Interviewer: The target is a START-like domain-containing protein from Bacteroidota: MRRKIELEYIFSSSVKVLFSRLSTPAGLSEWFADDVFQKGNQFIFIWNGSEQPATLVELKSNAVVRFRWDDAEEEDEYFEFNIHVEPLTGDVALIITDFADEDEVNDTIELWNKQMDILHRNLGA

The starting nanobody, numbered sequentially along its chain, is: QWQLVESGGGLVQAGGSLRLSCTASGFTGRPALMGWYRQTAGNEREWVAFINSRGKTNYADSVKGRFTISRDNAKNTVYLQMNSLKPEDTAVYYCATSLTSRFVDLSWGQGTPVTVSS

Here is the predicted structure of the unmutated complex.
């Protein structure tokens, strides 16, 4: 049974700058993958020379980017970037949703933490 | 903390076969992905094949139909059966693993050389 993971990260960057890093091949290749190509709604993520295709299934400007891995075992699984601005503080929060097997959950969280460190450094946040 | 130990490399004539193996030792769980890369002198490592913990496989186009990857989860061991070998398959073959289903953070073996003579 695959478990849903939700993680929250706080950024000091503008929403627009953050969204561009999450929603474009150029932006995603700055922190998420070694390289990224796009054909229509298909994004091809490259790590260490291997291609990992995903389909962009939802895009809401400055708010939501949702992908489904083309090799996903369950059709209702996805990974998602969701941007919220806290009304009282103005903090920009990024909510990550992902799915992982129970025995992979902790390693998946550690991987997101590492990738978010790279993104923070990329944005100067 | 855990180590990847490769074996099975050697010298073989074109058209021949070899079976490589790689065991992840000192590991308390199982790697989500196991697989193989190869490298010739002066070039970057080239992806060959991966297999996930549920047995789903993926291959580089250059080896499809000739190479078969398999794994034994009880032993944390991955195998590469290489058939119909060509001189172009000559390389150092490296075992690679990932703790997650994506290939961001790979651990590597020491490499096992394979030479295919014409």
């Amino acid at each position: 049974m695959r478990r849903k993971i939700e993680l929250e990260y706080i950024f000091s960057s503008s929403v627009k700058v953050l969204f561009s890093r999450l929603s474009t091949p150029a932006g995603l290749s700055e922190w998420f993958a070694d390289d990224v190509f796009q054909k229509g709604n298909q994004f091809i993520f490259i790590w260490n020379g291997s291609e990992q295709p995903a389909t962009l299934v939802e895009l809401k400007s400055n708010a939501v980017v949702r992908f489904r891995w083309d090799d996903a075992e369950e059709e209702d699984e996805y990974f998602e970037f969701n941007i919220h601005v806290e009304p009282l503080t103005g903090d920009v929060a990024l909510i990550i949703t992902d799915f992982a097997d129970e025995d992979e959950v902790n390693d998946t969280i550690e991987l997101w933490n590492k990738q978010m460190d790279i993104l923070h450094r990329n944005l100067g946040a | 903390q855990w180590q990847l130990v490769e074996s099975g490399g050697g010298l073989v004539q074109a058209g021949g076969s070899l079976r490589l193996s790689c065991t992840a030792s000192g590991f308390t769980g199982r790697p989500a992905l196991m697989g193989w890369y190869r490298q010739t002198a002066g070039n970057e490592r080239e992806w060959v094949a991966f297999i996930n913990s549920r047995g789903k496989t993926n291959y580089a186009d250059s080896v499809k139909g000739r190479f078969t990857i398999s794994r034994d989860n009880a032993k944390n061991t991955v195998y590469l059966q290489m058939n119909s070998l060509k001189p172009e398959d000559t390389a150092v073959y490296y075992c690679a693993t990932s703790l997650t289903s994506r290939f961001v953070d790979l651990s590597w073996g020491q490499g096992t050389p394979v030479t295919v003579s014409s």

All structures and binding outcomes here are computed, not measured.

Is complex formation favoured by the binder mutations R to Y at position 54 and F to G at 103?

Designer: It is predicted to be about unaffected, so the start remains the incumbent. Y54 trades salt bridges with target E73 and D101 for packing and a hydrogen bond, and removes a positive charge near target R2. G103 loses packing against target W47 and S50 but keeps the backbone hydrogen bond to N48.

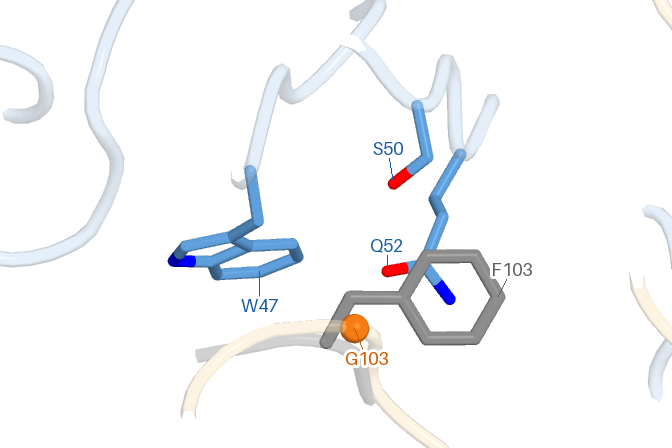
F to G at position 103, old side chain gray and new orange, with target W47, S50 and Q52 in blue. These views use one predicted model apiece and draw its polar contacts as dashes; some don't hold up in repeat predictions, and the text doesn't count them.

Interviewer: Would you expect R to F at position 102 to loosen the binder's hold?

Designer: Yes, the predicted hold loosens greatly. R102 lies against target W69 and pairs with D71. Phenylalanine cannot form that salt bridge, a plausible cause, though this candidate has no reliable pose to inspect.

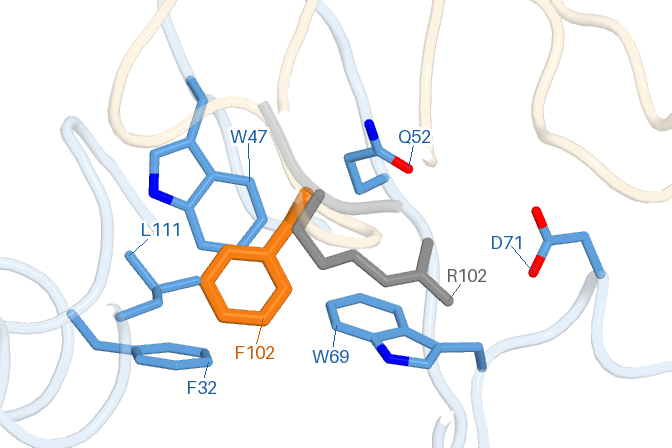
R to F at position 102, with target W47, W69 and D71.

Interviewer: Would N to R at position 58 be a gain or a loss?

Designer: A predicted gain, making this the incumbent. N58 has no steady contact, whereas the longer arginine reaches target Q52 and hydrogen-bonds to the backbone of E51. Binder F50 and S101 also pick up contacts.

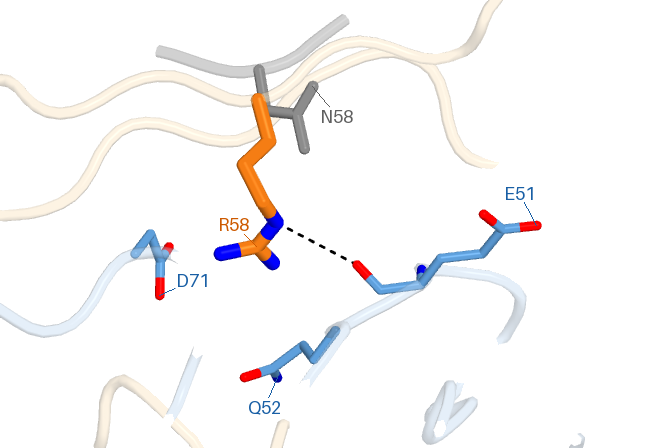
N to R at position 58, with target E51, Q52 and D71.

Interviewer: Is complex formation favoured or disfavoured by S to R at both positions 53 and 101?

Designer: Favoured in the prediction, and both carry forward. Where serine only grazes the surface, R53 forms salt bridges with target D101, D103 and E104. R101 replaces a hydrogen bond to target E104 with packing on W69, a backbone bond to Q52 and a salt bridge to D71, which binder R102 gives up. Both arginines seem suited to this acidic surface, but their contributions cannot be separated.

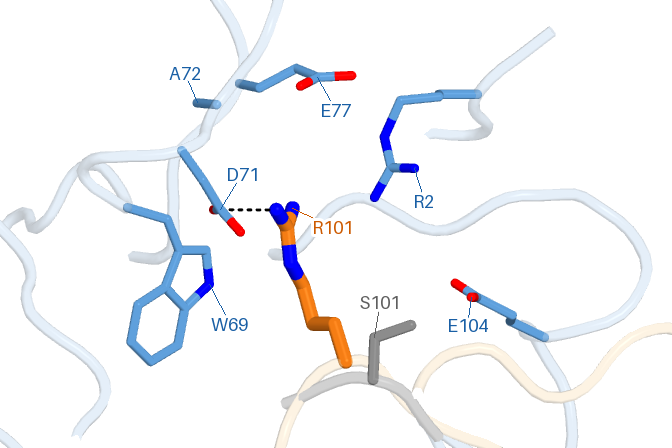
S to R at position 101, with target W69, D71 and E104.

Interviewer: Would K to N at position 56 with R to I at 58 loosen the hold?

Designer: Yes, sharply, by prediction. The incumbent's K56 rests against target D71, and its R58 against target P53. Shorter, uncharged replacements may serve this acidic neighbourhood poorly, but no dependable pose emerges.

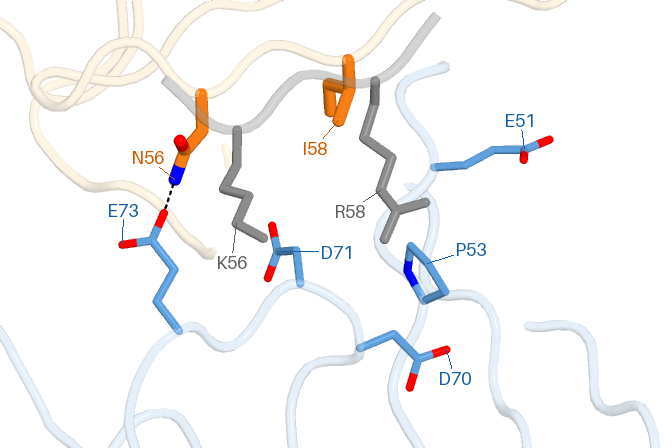
K to N at position 56 and R to I at 58, with target P53 and D71.

Interviewer: Is R to K at both positions 58 and 102 a gain or a loss?

Designer: A large predicted loss, with no trustworthy pose. R58 touches target P53, while R102 now nestles among target F32, W47, L111 and W112 and hydrogen-bonds to Q115. Lysine keeps the charge, so arginine's reach or flat guanidinium group probably matters at one or both sites.

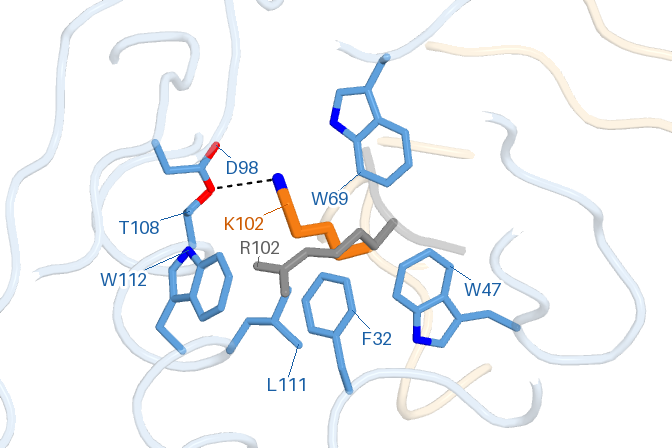
R to K at position 102, with target F32, W47, L111 and W112.

Interviewer: Does A to I at position 32 favour complex formation?

Designer: It is predicted to disfavour it strongly. Either residue touches target E104, but binder R54 loses its salt bridge to target D101. The branched side chain may crowd the neighbouring loop.

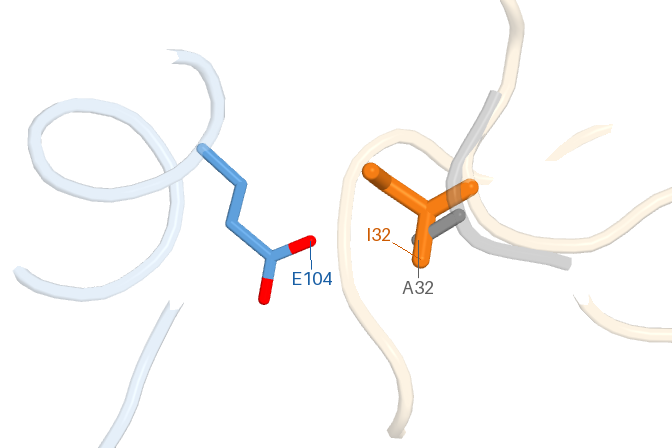
A to I at position 32, with target E104.

Interviewer: Would you expect F to W at position 103 with D to L at 105 to loosen the hold?

Designer: Yes, the modelled hold is far weaker. F103 contacts target N48 and S50, and D105 pairs with target K114. Added bulk or the lost charge could be responsible; the pose is too uncertain to say.

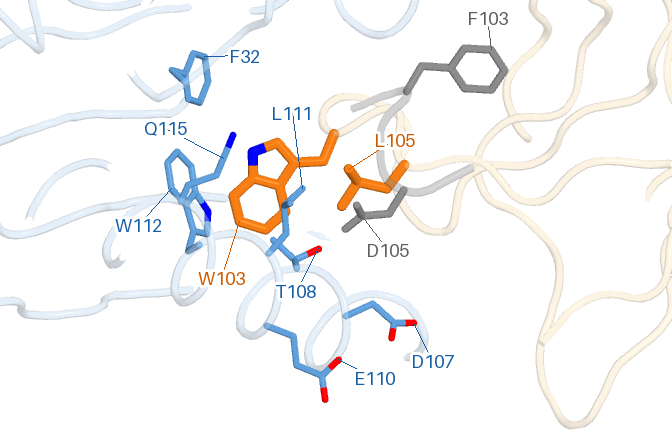
F to W at position 103 and D to L at 105, laid onto the earlier design's pose, with target F32, L111 and W112.

Interviewer: Would R to M at position 58 with T to R at 100 be a gain or a loss?

Designer: A heavy computed loss, without a credible pose. T100 fits against target D107 and L111, where arginine may be too large despite the nearby acid. Replacing R58, which touches target P53, could equally explain it.

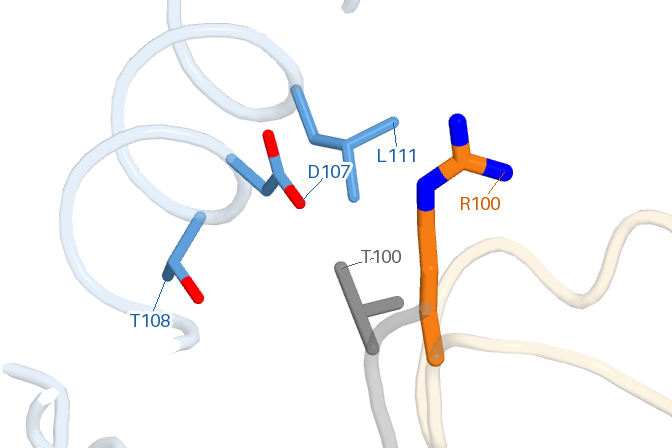
T to R at position 100, with target D107, T108 and L111.

Interviewer: Is complex formation favoured by L to F at position 33?

Designer: Disfavoured, according to the prediction. Leucine just brushes target Q52, and phenylalanine finds no steady partner. Binder R102 gains a salt bridge to target D98, but binder W47 and F50 lose some packing, suggesting the ring disturbs its neighbours.

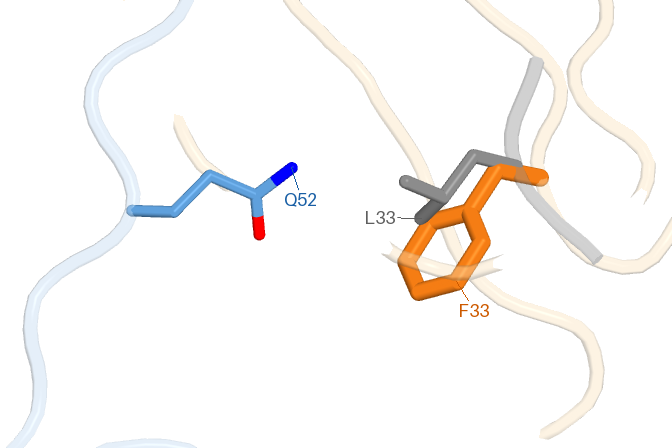
L to F at position 33, with target Q52.

Interviewer: Would L to T at position 99 with R to E at 102 loosen the hold?

Designer: Yes, it is expected to loosen. T99 retains little of leucine's contact with target D107. E102 hydrogen-bonds to target W69 but loses arginine's hydrophobic contacts and sits beside target D98, where repulsion is likely.

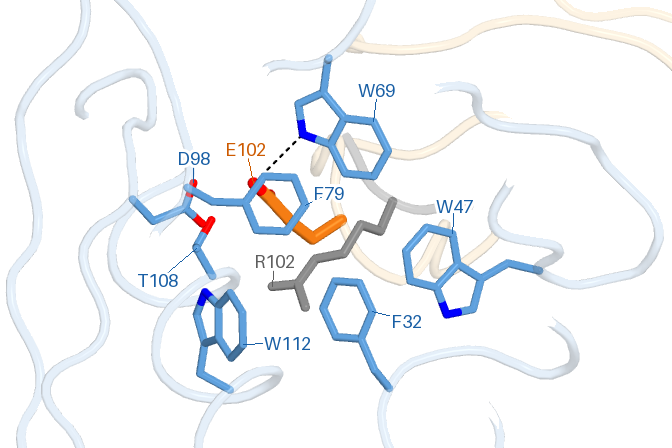
R to E at position 102, with target W69, D98 and W112.

Interviewer: Is R to W at position 101 a gain or a loss?

Designer: A large loss in predicted binding. Tryptophan merely leans on target D71, giving up the salt bridge and the contacts with Q52 and W69. Binder R102 also loses target L111, W112 and Q115, so R101 may help position its neighbour.

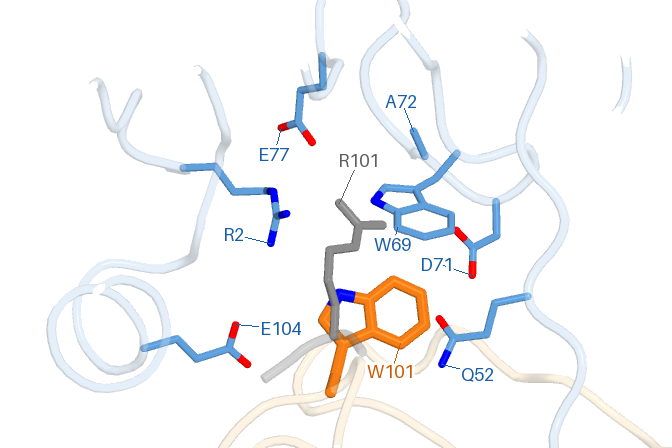
R to W at position 101, with target Q52, W69 and D71.

Interviewer: Do T to A at position 100 and L to E at 106 favour complex formation?

Designer: They strongly disfavour it in the prediction, leaving no convincing pose. Alanine offers less surface to target D107 and L111, and glutamate puts a charge where leucine meets target N48. Either could hurt.

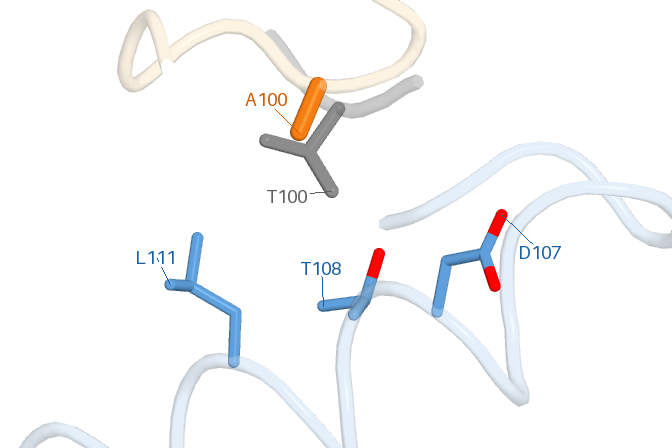
T to A at position 100, with target D107, T108 and L111.

Interviewer: Would you expect T to A at position 57 with F to A at 103 to loosen the hold?

Designer: No, the predicted hold tightens greatly, and this becomes the incumbent. Position 57 has no steady contact either way. A103 drops the packing against target S50 but keeps the backbone bond to N48. Binder N52 gains target D71 and E73, while some other contacts disappear. The loops may settle better, but the contacts don't clearly explain so large a gain, and neither mutation is tested alone.

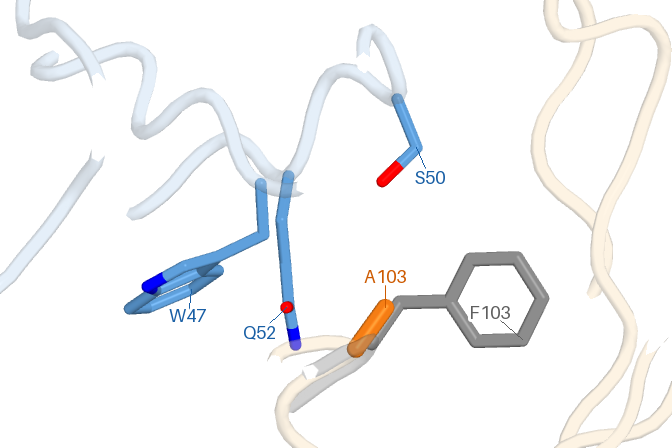
F to A at position 103, with target W47, S50 and Q52.

Interviewer: Would L to S at position 106 be a gain or a loss?

Designer: A steep predicted loss. Leucine sits against target N48, which serine hardly reaches, and binder N52, R53 and R58 lose packing too. Leucine's bulk may steady the wider interface.

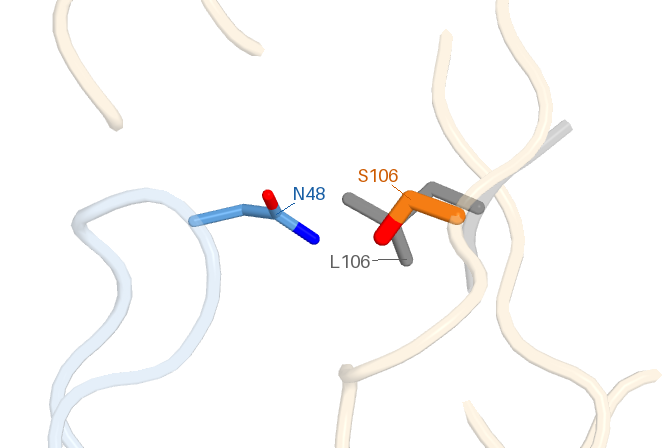
L to S at position 106, with target N48.

Interviewer: Which candidate comes out best overall?

Designer: The one carrying R53, A57, R58, R101 and A103. It has a confidently modelled interface and far better predicted binding than the start: QWQLVESGGGLVQAGGSLRLSCTASGFTGRPALMGWYRQTAGNEREWVAFINRRGKARYADSVKGRFTISRDNAKNTVYLQMNSLKPEDTAVYYCATSLTRRAVDLSWGQGTPVTVSS

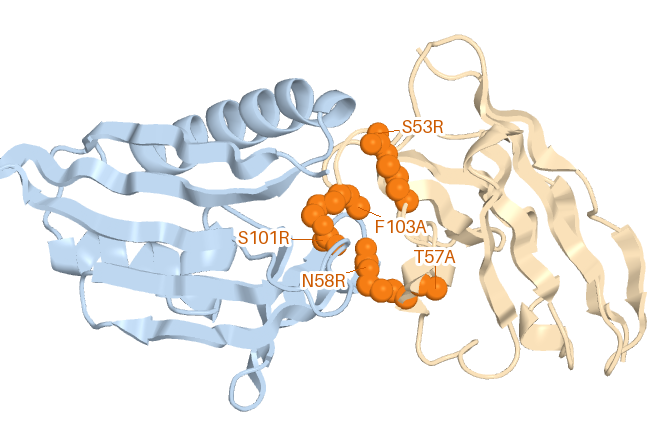
The whole final complex, target pale blue and binder pale orange, with side chains that differ from the start as orange spheres.

Interviewer: What does this target want from a binder?

Designer: The predictions favour long, positive side chains facing its acidic patches: binder R53 at target D101 and D103, and binder R58 and R101 around target D71. They also favour arginine at 102, lying among the target's aromatic residues and pairing with its D98.

Around these, the best candidate keeps small A32 against target E104, T100 and V104 against target L111, D105 paired with target K114, and bulky L106 against target N48. Binder position 103 bonds through its backbone, so alanine suffices.

The predictions argue against aromatic replacements at binder 101 or 102, extra bulk at 32 or 33, and serine at 106. Every candidate replacing R58 also fares badly, though always alongside a second mutation.